# A helical minibinder against the loops of an Acinetobacter DUF2237 protein

How does a binder made of helices grip a surface made mostly of loops, where oily aromatic rings lie among polar and charged groups? That is the problem posed by this site on a DUF2237 domain-containing protein from Acinetobacter. All structures and binding effects here are computed estimates that only experiments could confirm.

Target sequence: MSIHPDPAINRLNVLGEPLSSCCFDPITGYFRNGFCHTATTDLGQHTVCAQMTSEFLSFSQKTGNDLITPLPEVGFPGLKPGDFWCICVTRWVEAYQEGFAPPVKVQACHQAMLSYVPLDVIMEYAV

Starting binder, 84 residues: NEEMDEIKKKISKKIGKKNFEKFENIFEKRAEKVKDKKQKERMEKLMEIVDDIVDEIVEEYGKKLTKKDADDIFTHFALMANQQ

Predicted structure:
């Protein structure tokens, strides 16, 4: 264990660079701060800045991850094709395995995504 | 916020409550300077302030802190930014 913590690790993207913002309209992120930051309490690991497609939204709805219907009580606006959103990494992987993975804003995908998806795969979906 | 309180208690045991509160006050003072910015710019600047505060705490107290502690400190100030 390092005696000098690396303060940048929670703030880096999958390229090892400072994490870029994902989207502010709609405002996204576990902290609703426009960034795909994560925390120990972020059980869903909302680390993937994905651009919604009709295919991914339909797939997600059918598999129990309804991203279309607004949930105002938790600040979820409902998403449309073209919107960017910080999604759960395991939901991105699920979609990838079935051929429905949406493109991602690589600079805004948190480094923790690499624990689930190799970088070369992530780069295939870069927008 | 229960998570913020838990983090504050944990880190305060390591670096001192008054020392941690000093950084909370520094954050609030810096955040005041950007309160009138529009949402995108405001949040981007607030997260820069958070990054700076985390770096400053780690620079001063890093020998007392683990990697997990630095992540928890980031979480605390990110939640403070959300309350701005």

The binder meets the target mainly through helices 3 and 4. Each variant makes one substitution in the current lead, the best design so far, and is compared with it.

## Helix 4 near the target's Pro5 and Phe31

The binder's Ala70, in helix 4, only grazes target Pro5. Is A70L predicted to reduce binding?

Result: No, it increases it, and this variant becomes the current lead. Leu70 packs against Pro5, probably because its longer nonpolar chain reaches the ring better. Binder Asp71 also gains a hydrogen bond to target Thr40, while binder Val58 and Leu79 lose packing on target Pro5 and Phe31, respectively.

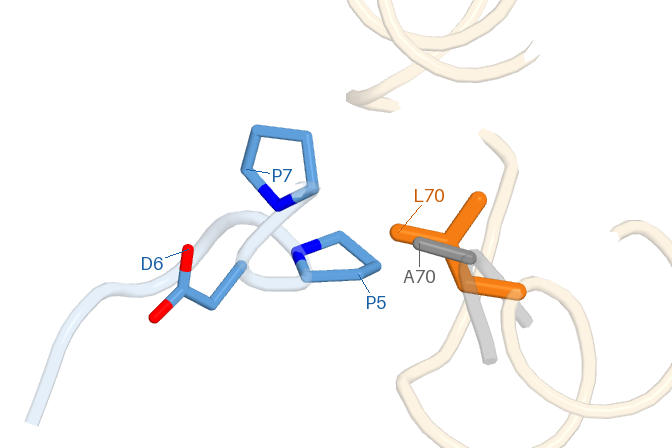
A70L near target Pro5, Asp6 and Pro7, with the old side chain gray, the new one orange and target residues blue. In every panel, a dashed line is a polar contact in that particular model; the text follows the consensus of the predictions, so the two can differ.

Further along helix 4, Ala78 rests against target Phe31. Weaker or stronger in the prediction: the binder with A78Q?

Result: Much weaker. Gln78 keeps that contact and hydrogen-bonds to target Asn33. However, despite some new packing elsewhere, binder Glu44 lets go of target Ser21 and Phe35, and binder Asp71 loses its bond to Thr40. The larger side chain may fit only at its neighbors' expense.

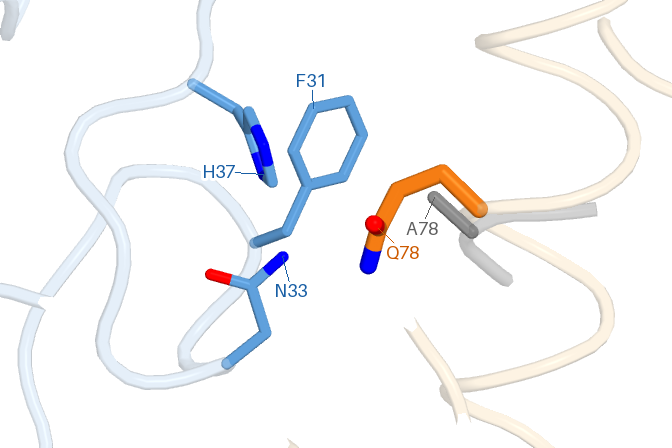
A78Q near target Phe31, Asn33 and His37.

## Helix 3, from the target's Phe24 to Arg11

The binder's Met47 lies against target Phe35 and His37. Does M47Y strengthen the modelled binding?

Result: No, binding gets much weaker. No reliable pose emerges, so the new contacts are unknown. A rigid ring may be a poor replacement for a chain that can bend around two target rings.

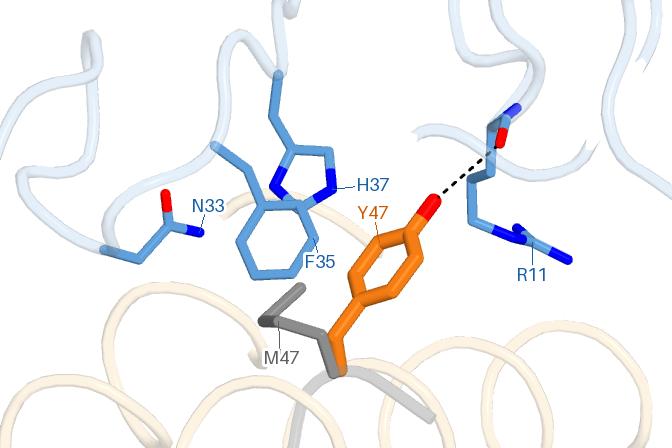
M47Y near target Arg11, Asn33, Phe35 and His37.

One turn earlier, binder Met43 packs against target Phe24 and Asn33. Is M43I expected to reduce binding?

Result: Yes, it reduces it. Ile43 keeps both partners and adds target Phe35, but the binder shifts, and its Phe74 trades target Asn10 for Arg11. Isoleucine branches close to the backbone and may not settle as methionine does.

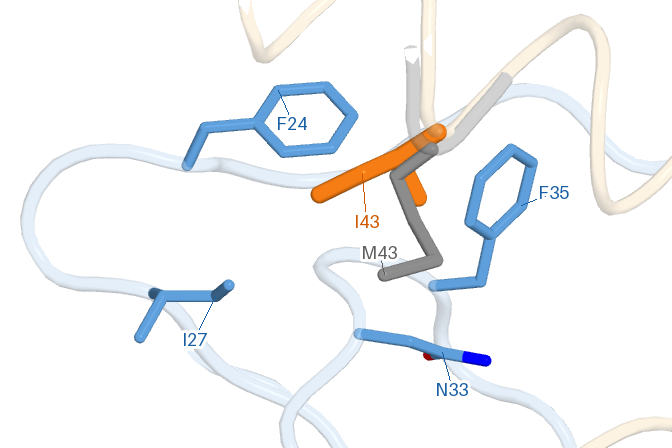
M43I near target Phe24, Ile27, Asn33 and Phe35.

Binder Asp51 forms a salt bridge with target Arg11 in the starting design, but hardly reaches it in the current lead. Weaker or stronger, as computed: the binder with D51L?

Result: Stronger, so D51L joins A70L in the current lead. Leu51 packs against Arg11 and makes a backbone hydrogen bond with it. Arginine has a hydrocarbon stem beneath its charged tip, and covering that may be worth more than a poorly engaged acid.

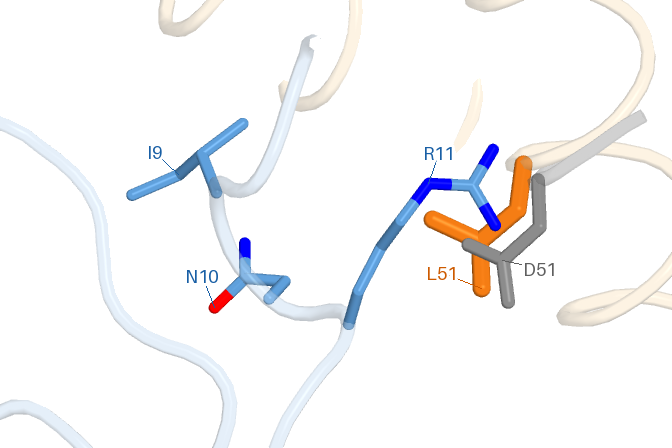
D51L near target Ile9, Asn10 and Arg11.

With Leu51 in place, binder Met47 still contacts target Phe35 and His37. Does M47Y strengthen predicted binding in this background?

Result: No, binding again gets much weaker. This time Tyr47 has a defined position, touching both rings and hydrogen-bonding to the backbone of target Asn10. Binder Phe74 loses target Phe31 while binder Leu79 gains it, suggesting that tyrosine's bulk disturbs the nearby packing.

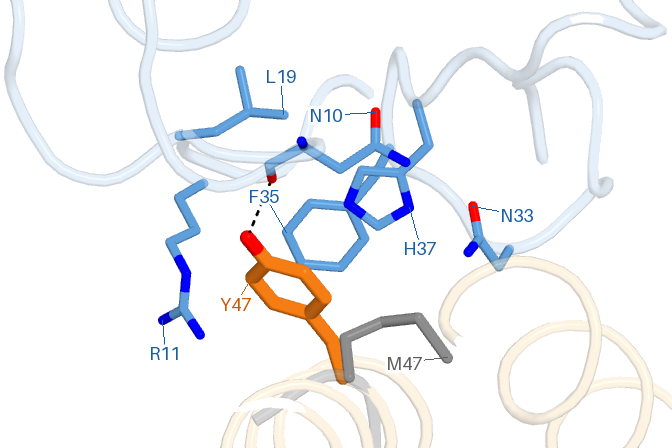
M47Y near target Asn10, Arg11, Leu19, Asn33, Phe35 and His37.

## Around the target's Thr40, Phe24 and Phe31

In helix 4, binder Asp71 hydrogen-bonds to target Thr40. Does D71E reduce the computed binding?

Result: Yes, it reduces it. Glu71 leans on target Ile9 and makes no bond to Thr40. The charge is unchanged, so the extra length is the likely trouble.

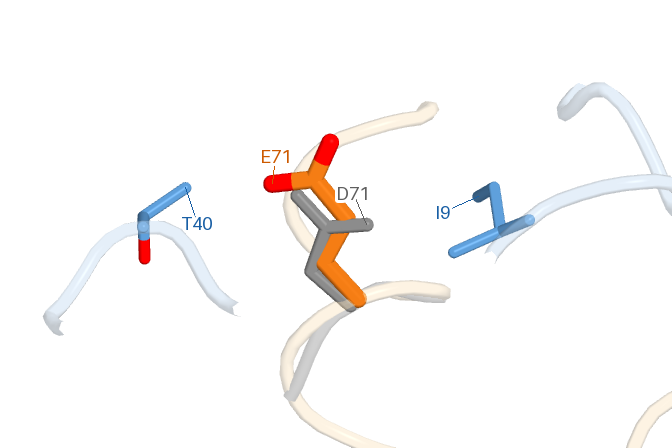
D71E near target Ile9 and Thr40.

Back in helix 3, Met43 sits against target Phe24 and Asn33. Weaker or stronger in the model: the binder with M43R?

Result: Much weaker. Arg43 touches target Phe24 and Ile27 but leaves Asn33. The binder moves, separating its Lys68 from target Thr40 and its Phe74 from target Asn10. Taken with the isoleucine variant, this suggests a need for a side chain both pliable and nonpolar.

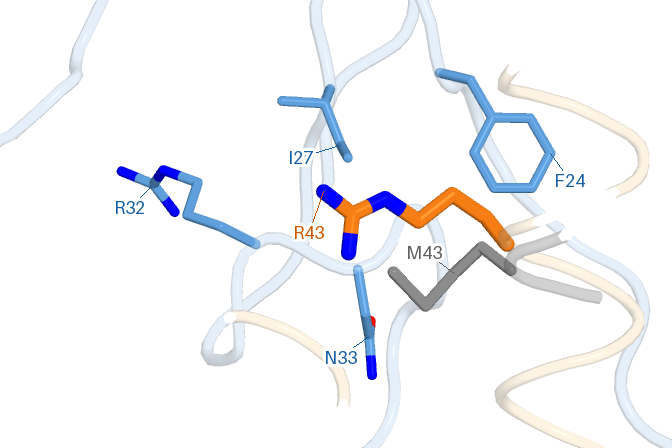
M43R near target Phe24, Ile27, Arg32 and Asn33.

Binder Lys68, in helix 4, packs against target Thr40. Is K68G predicted to strengthen binding?

Result: Yes, it strengthens binding, and the current lead now carries A70L+D51L+K68G. Gly68 has no lasting contact with the target, and binder Leu51 loses its backbone hydrogen bond, so the contacts do not explain the gain. Removing the lysine may simply let the helix settle better.

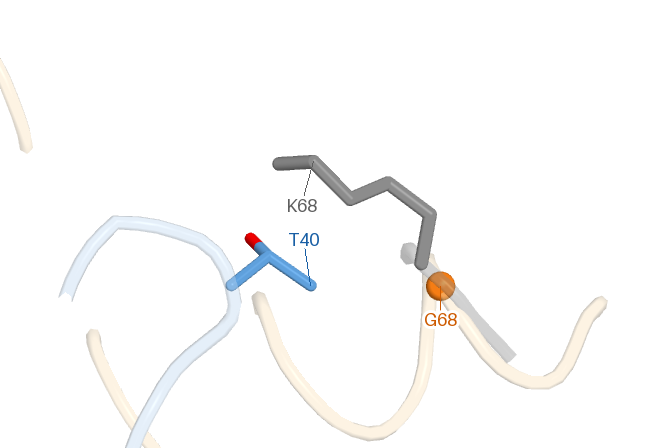
K68G near target Thr40.

Binder Leu79, later in helix 4, just brushes target Phe31. Is L79E expected to reduce binding?

Result: Yes, sharply. Glu79 finds no stable partner on the target, and the binder changes position. Its Glu44 loses packing on target Ser21, and its Lys67 on target Asp6. Leucine may help position the helix in a way that a charged group cannot.

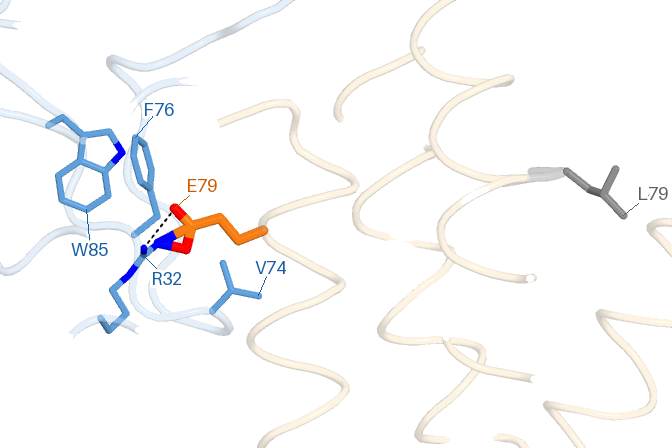
L79E near target Arg32, Val74, Phe76 and Trp85, with the old binder laid onto the new pose.

In helix 3, binder Lys40 lies against target Phe24. Weaker or stronger by prediction: the binder with K40F?

Result: Much weaker. Phe40 still meets Phe24, but the pose moves and binder Glu44 no longer packs on target Ser21. Two aromatic rings can pair well, yet this spot may suit lysine's slender, flexible chain better.

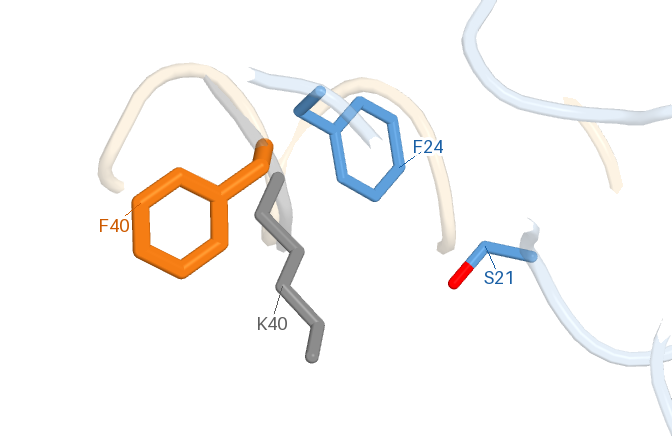
K40F near target Ser21 and Phe24.

## The target's aromatic side chains

Binder Phe74 reaches from helix 4 to target Asn10, Phe31 and His37. Does F74L strengthen the modelled binding?

Result: No, binding gets much weaker, and the complex has no dependable pose. Leucine is also hydrophobic, but probably lacks the broad, flat face needed to span those partners.

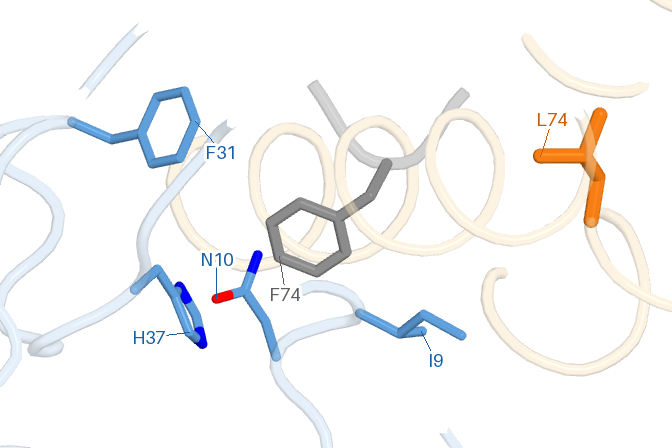
F74L near target Ile9, Asn10, Phe31 and His37, with the variant laid onto the earlier design's pose.

Consider the same binder Phe74, with the same partners. Does F74H reduce predicted binding?

Result: Yes, greatly, and again the binder cannot be placed with confidence. Histidine is flat but smaller and more polar. Together, the two substitutions suggest that this position needs both the size and the oiliness of phenylalanine.

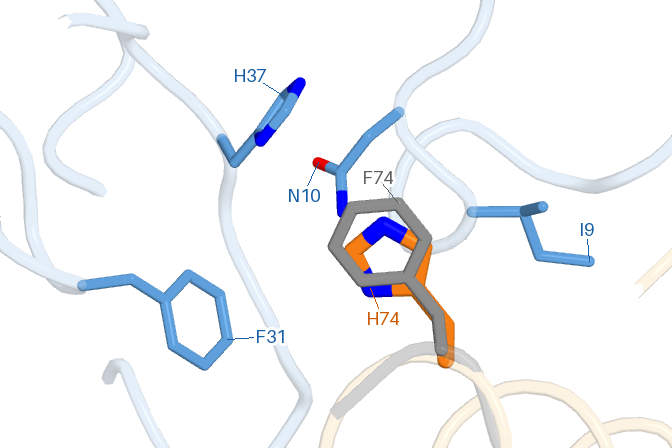
F74H near target Ile9, Asn10, Phe31 and His37.

Return to binder Lys40 and its contact with target Phe24. Weaker or stronger, as computed: the binder with K40W?

Result: Much weaker. Trp40 keeps the Phe24 contact, and the other contacts offer no explanation. Since phenylalanine fares poorly too, a bulky ring seems unsuited to this position.

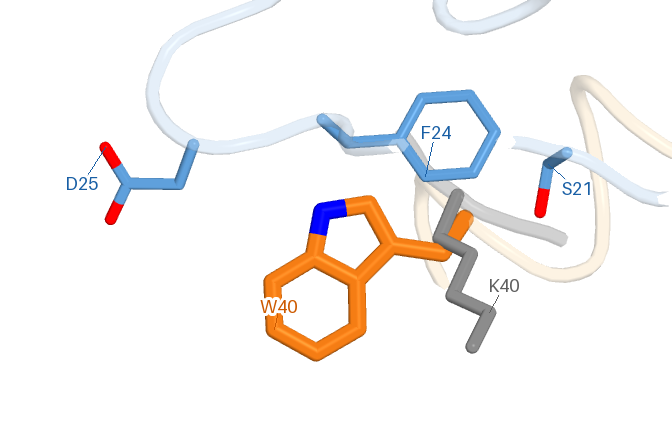
K40W near target Ser21, Phe24 and Asp25.

## Helix 4 beside the target's Ile9, Thr40 and Phe31

In the current lead, binder Asp71 only skims target Ile9 and Thr40. Is D71M expected to strengthen binding?

Result: No, binding gets much weaker, with no trustworthy pose to inspect. Methionine both lengthens the side chain and removes its charge, and either change could matter.

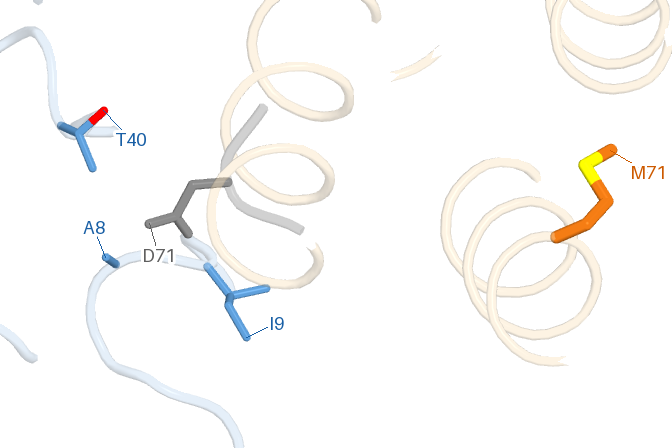
D71M near target Ala8, Ile9 and Thr40, with the variant laid onto the earlier design's pose.

Binder Leu79 has only its faint contact with target Phe31. Does L79Y reduce binding in the model?

Result: Yes, it reduces it. Tyr79 makes no persistent target contact. Binder Asp71 gains packing on target Thr40, but binder Lys67 loses its packing on target Asp6, as it does with L79E. Leucine's contribution therefore looks indirect.

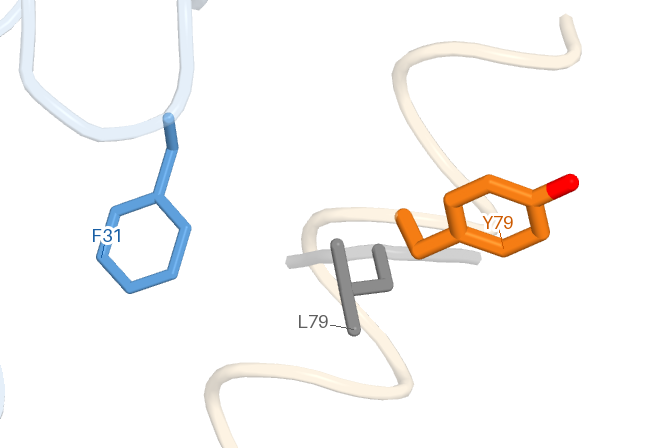
L79Y near target Phe31.

Binder Asp71 remains in light contact with target Ile9 and Thr40. Weaker or stronger in the prediction: the binder with D71F?

Result: Much weaker, and the pose is too uncertain to read. Glutamate, methionine and phenylalanine are all larger than aspartate, which suggests limited room. The milder loss with glutamate hints that the charge helps too.

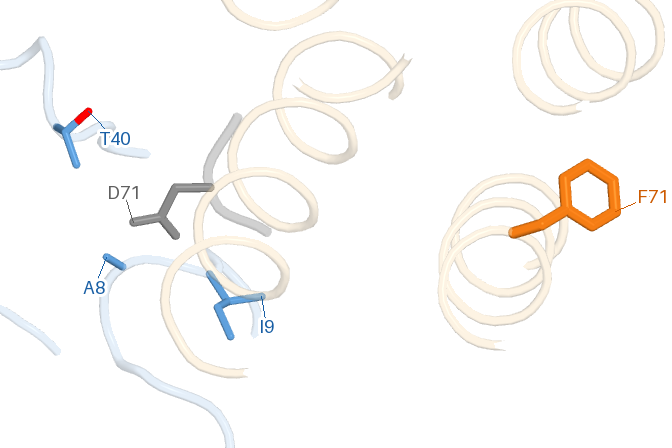
D71F near target Ala8, Ile9 and Thr40, with the variant laid onto the earlier design's pose.

Next door, binder Leu70 now makes only glancing contact with target Ile9. Does L70M strengthen the computed binding?

Result: No, binding gets weaker. Met70 has no consistent contact with the target. Leucine outdoes both alanine and methionine here, perhaps because it offers nonpolar bulk in a compact shape.

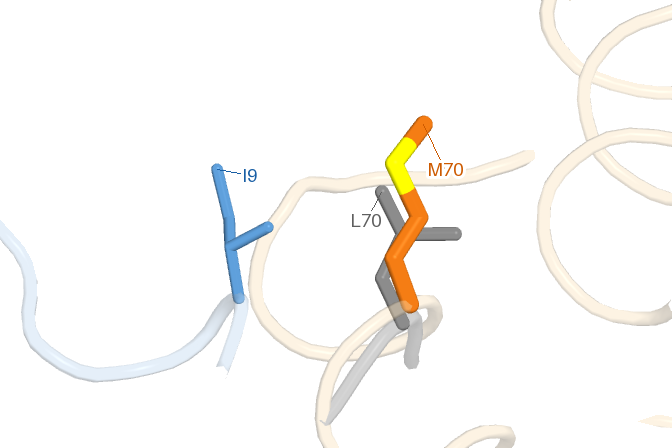
L70M near target Ile9.

## The interface as a whole

The best design carries D51L+K68G+A70L. It is predicted to bind far better than the starting design, and its interface is modelled with confidence.

Final sequence: NEEMDEIKKKISKKIGKKNFEKFENIFEKRAEKVKDKKQKERMEKLMEIVLDIVDEIVEEYGKKLTKGDLDDIFTHFALMANQQ

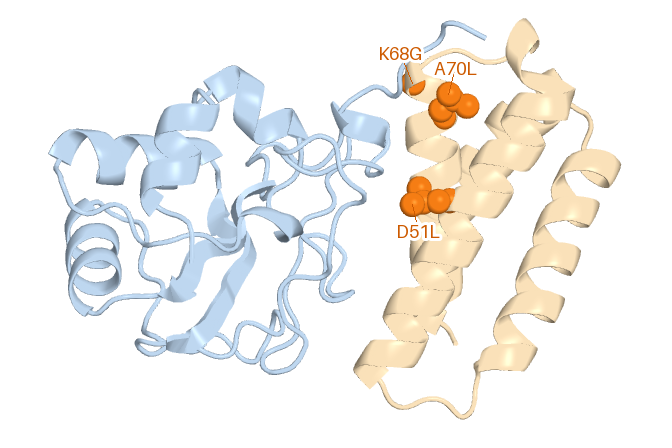
The final complex, with the target pale blue, the binder pale orange and side chains that differ from the start as orange spheres.

What, then, does this target want? The predictions favor nonpolar side chains fitted to its exposed rings: binder Met43 against target Phe24 and Asn33, binder Met47 against target Phe35 and His37, and binder Phe74 across target Asn10, Phe31 and His37. They also favor Leu51 against target Arg11, and flexible Lys40 against target Phe24.

Polar contacts surround this packing, though no variant tests them directly. Binder Asp55 and Lys67 form salt bridges with target Arg11 and Asp6, respectively. Binder Glu44 hydrogen-bonds to target Ser21, and binder Asn82 to the backbone of target Phe31.

Elsewhere on the binder, the predictions prefer small residues at Gly68, Asp71 and Ala78, and leucine at 70 and 79, even where direct contact is slight. They argue against aromatic rings at 40 and 47, branching or charge at 43, a smaller side chain at 74, and any new hydrogen bond that comes at the cost of the surrounding fit.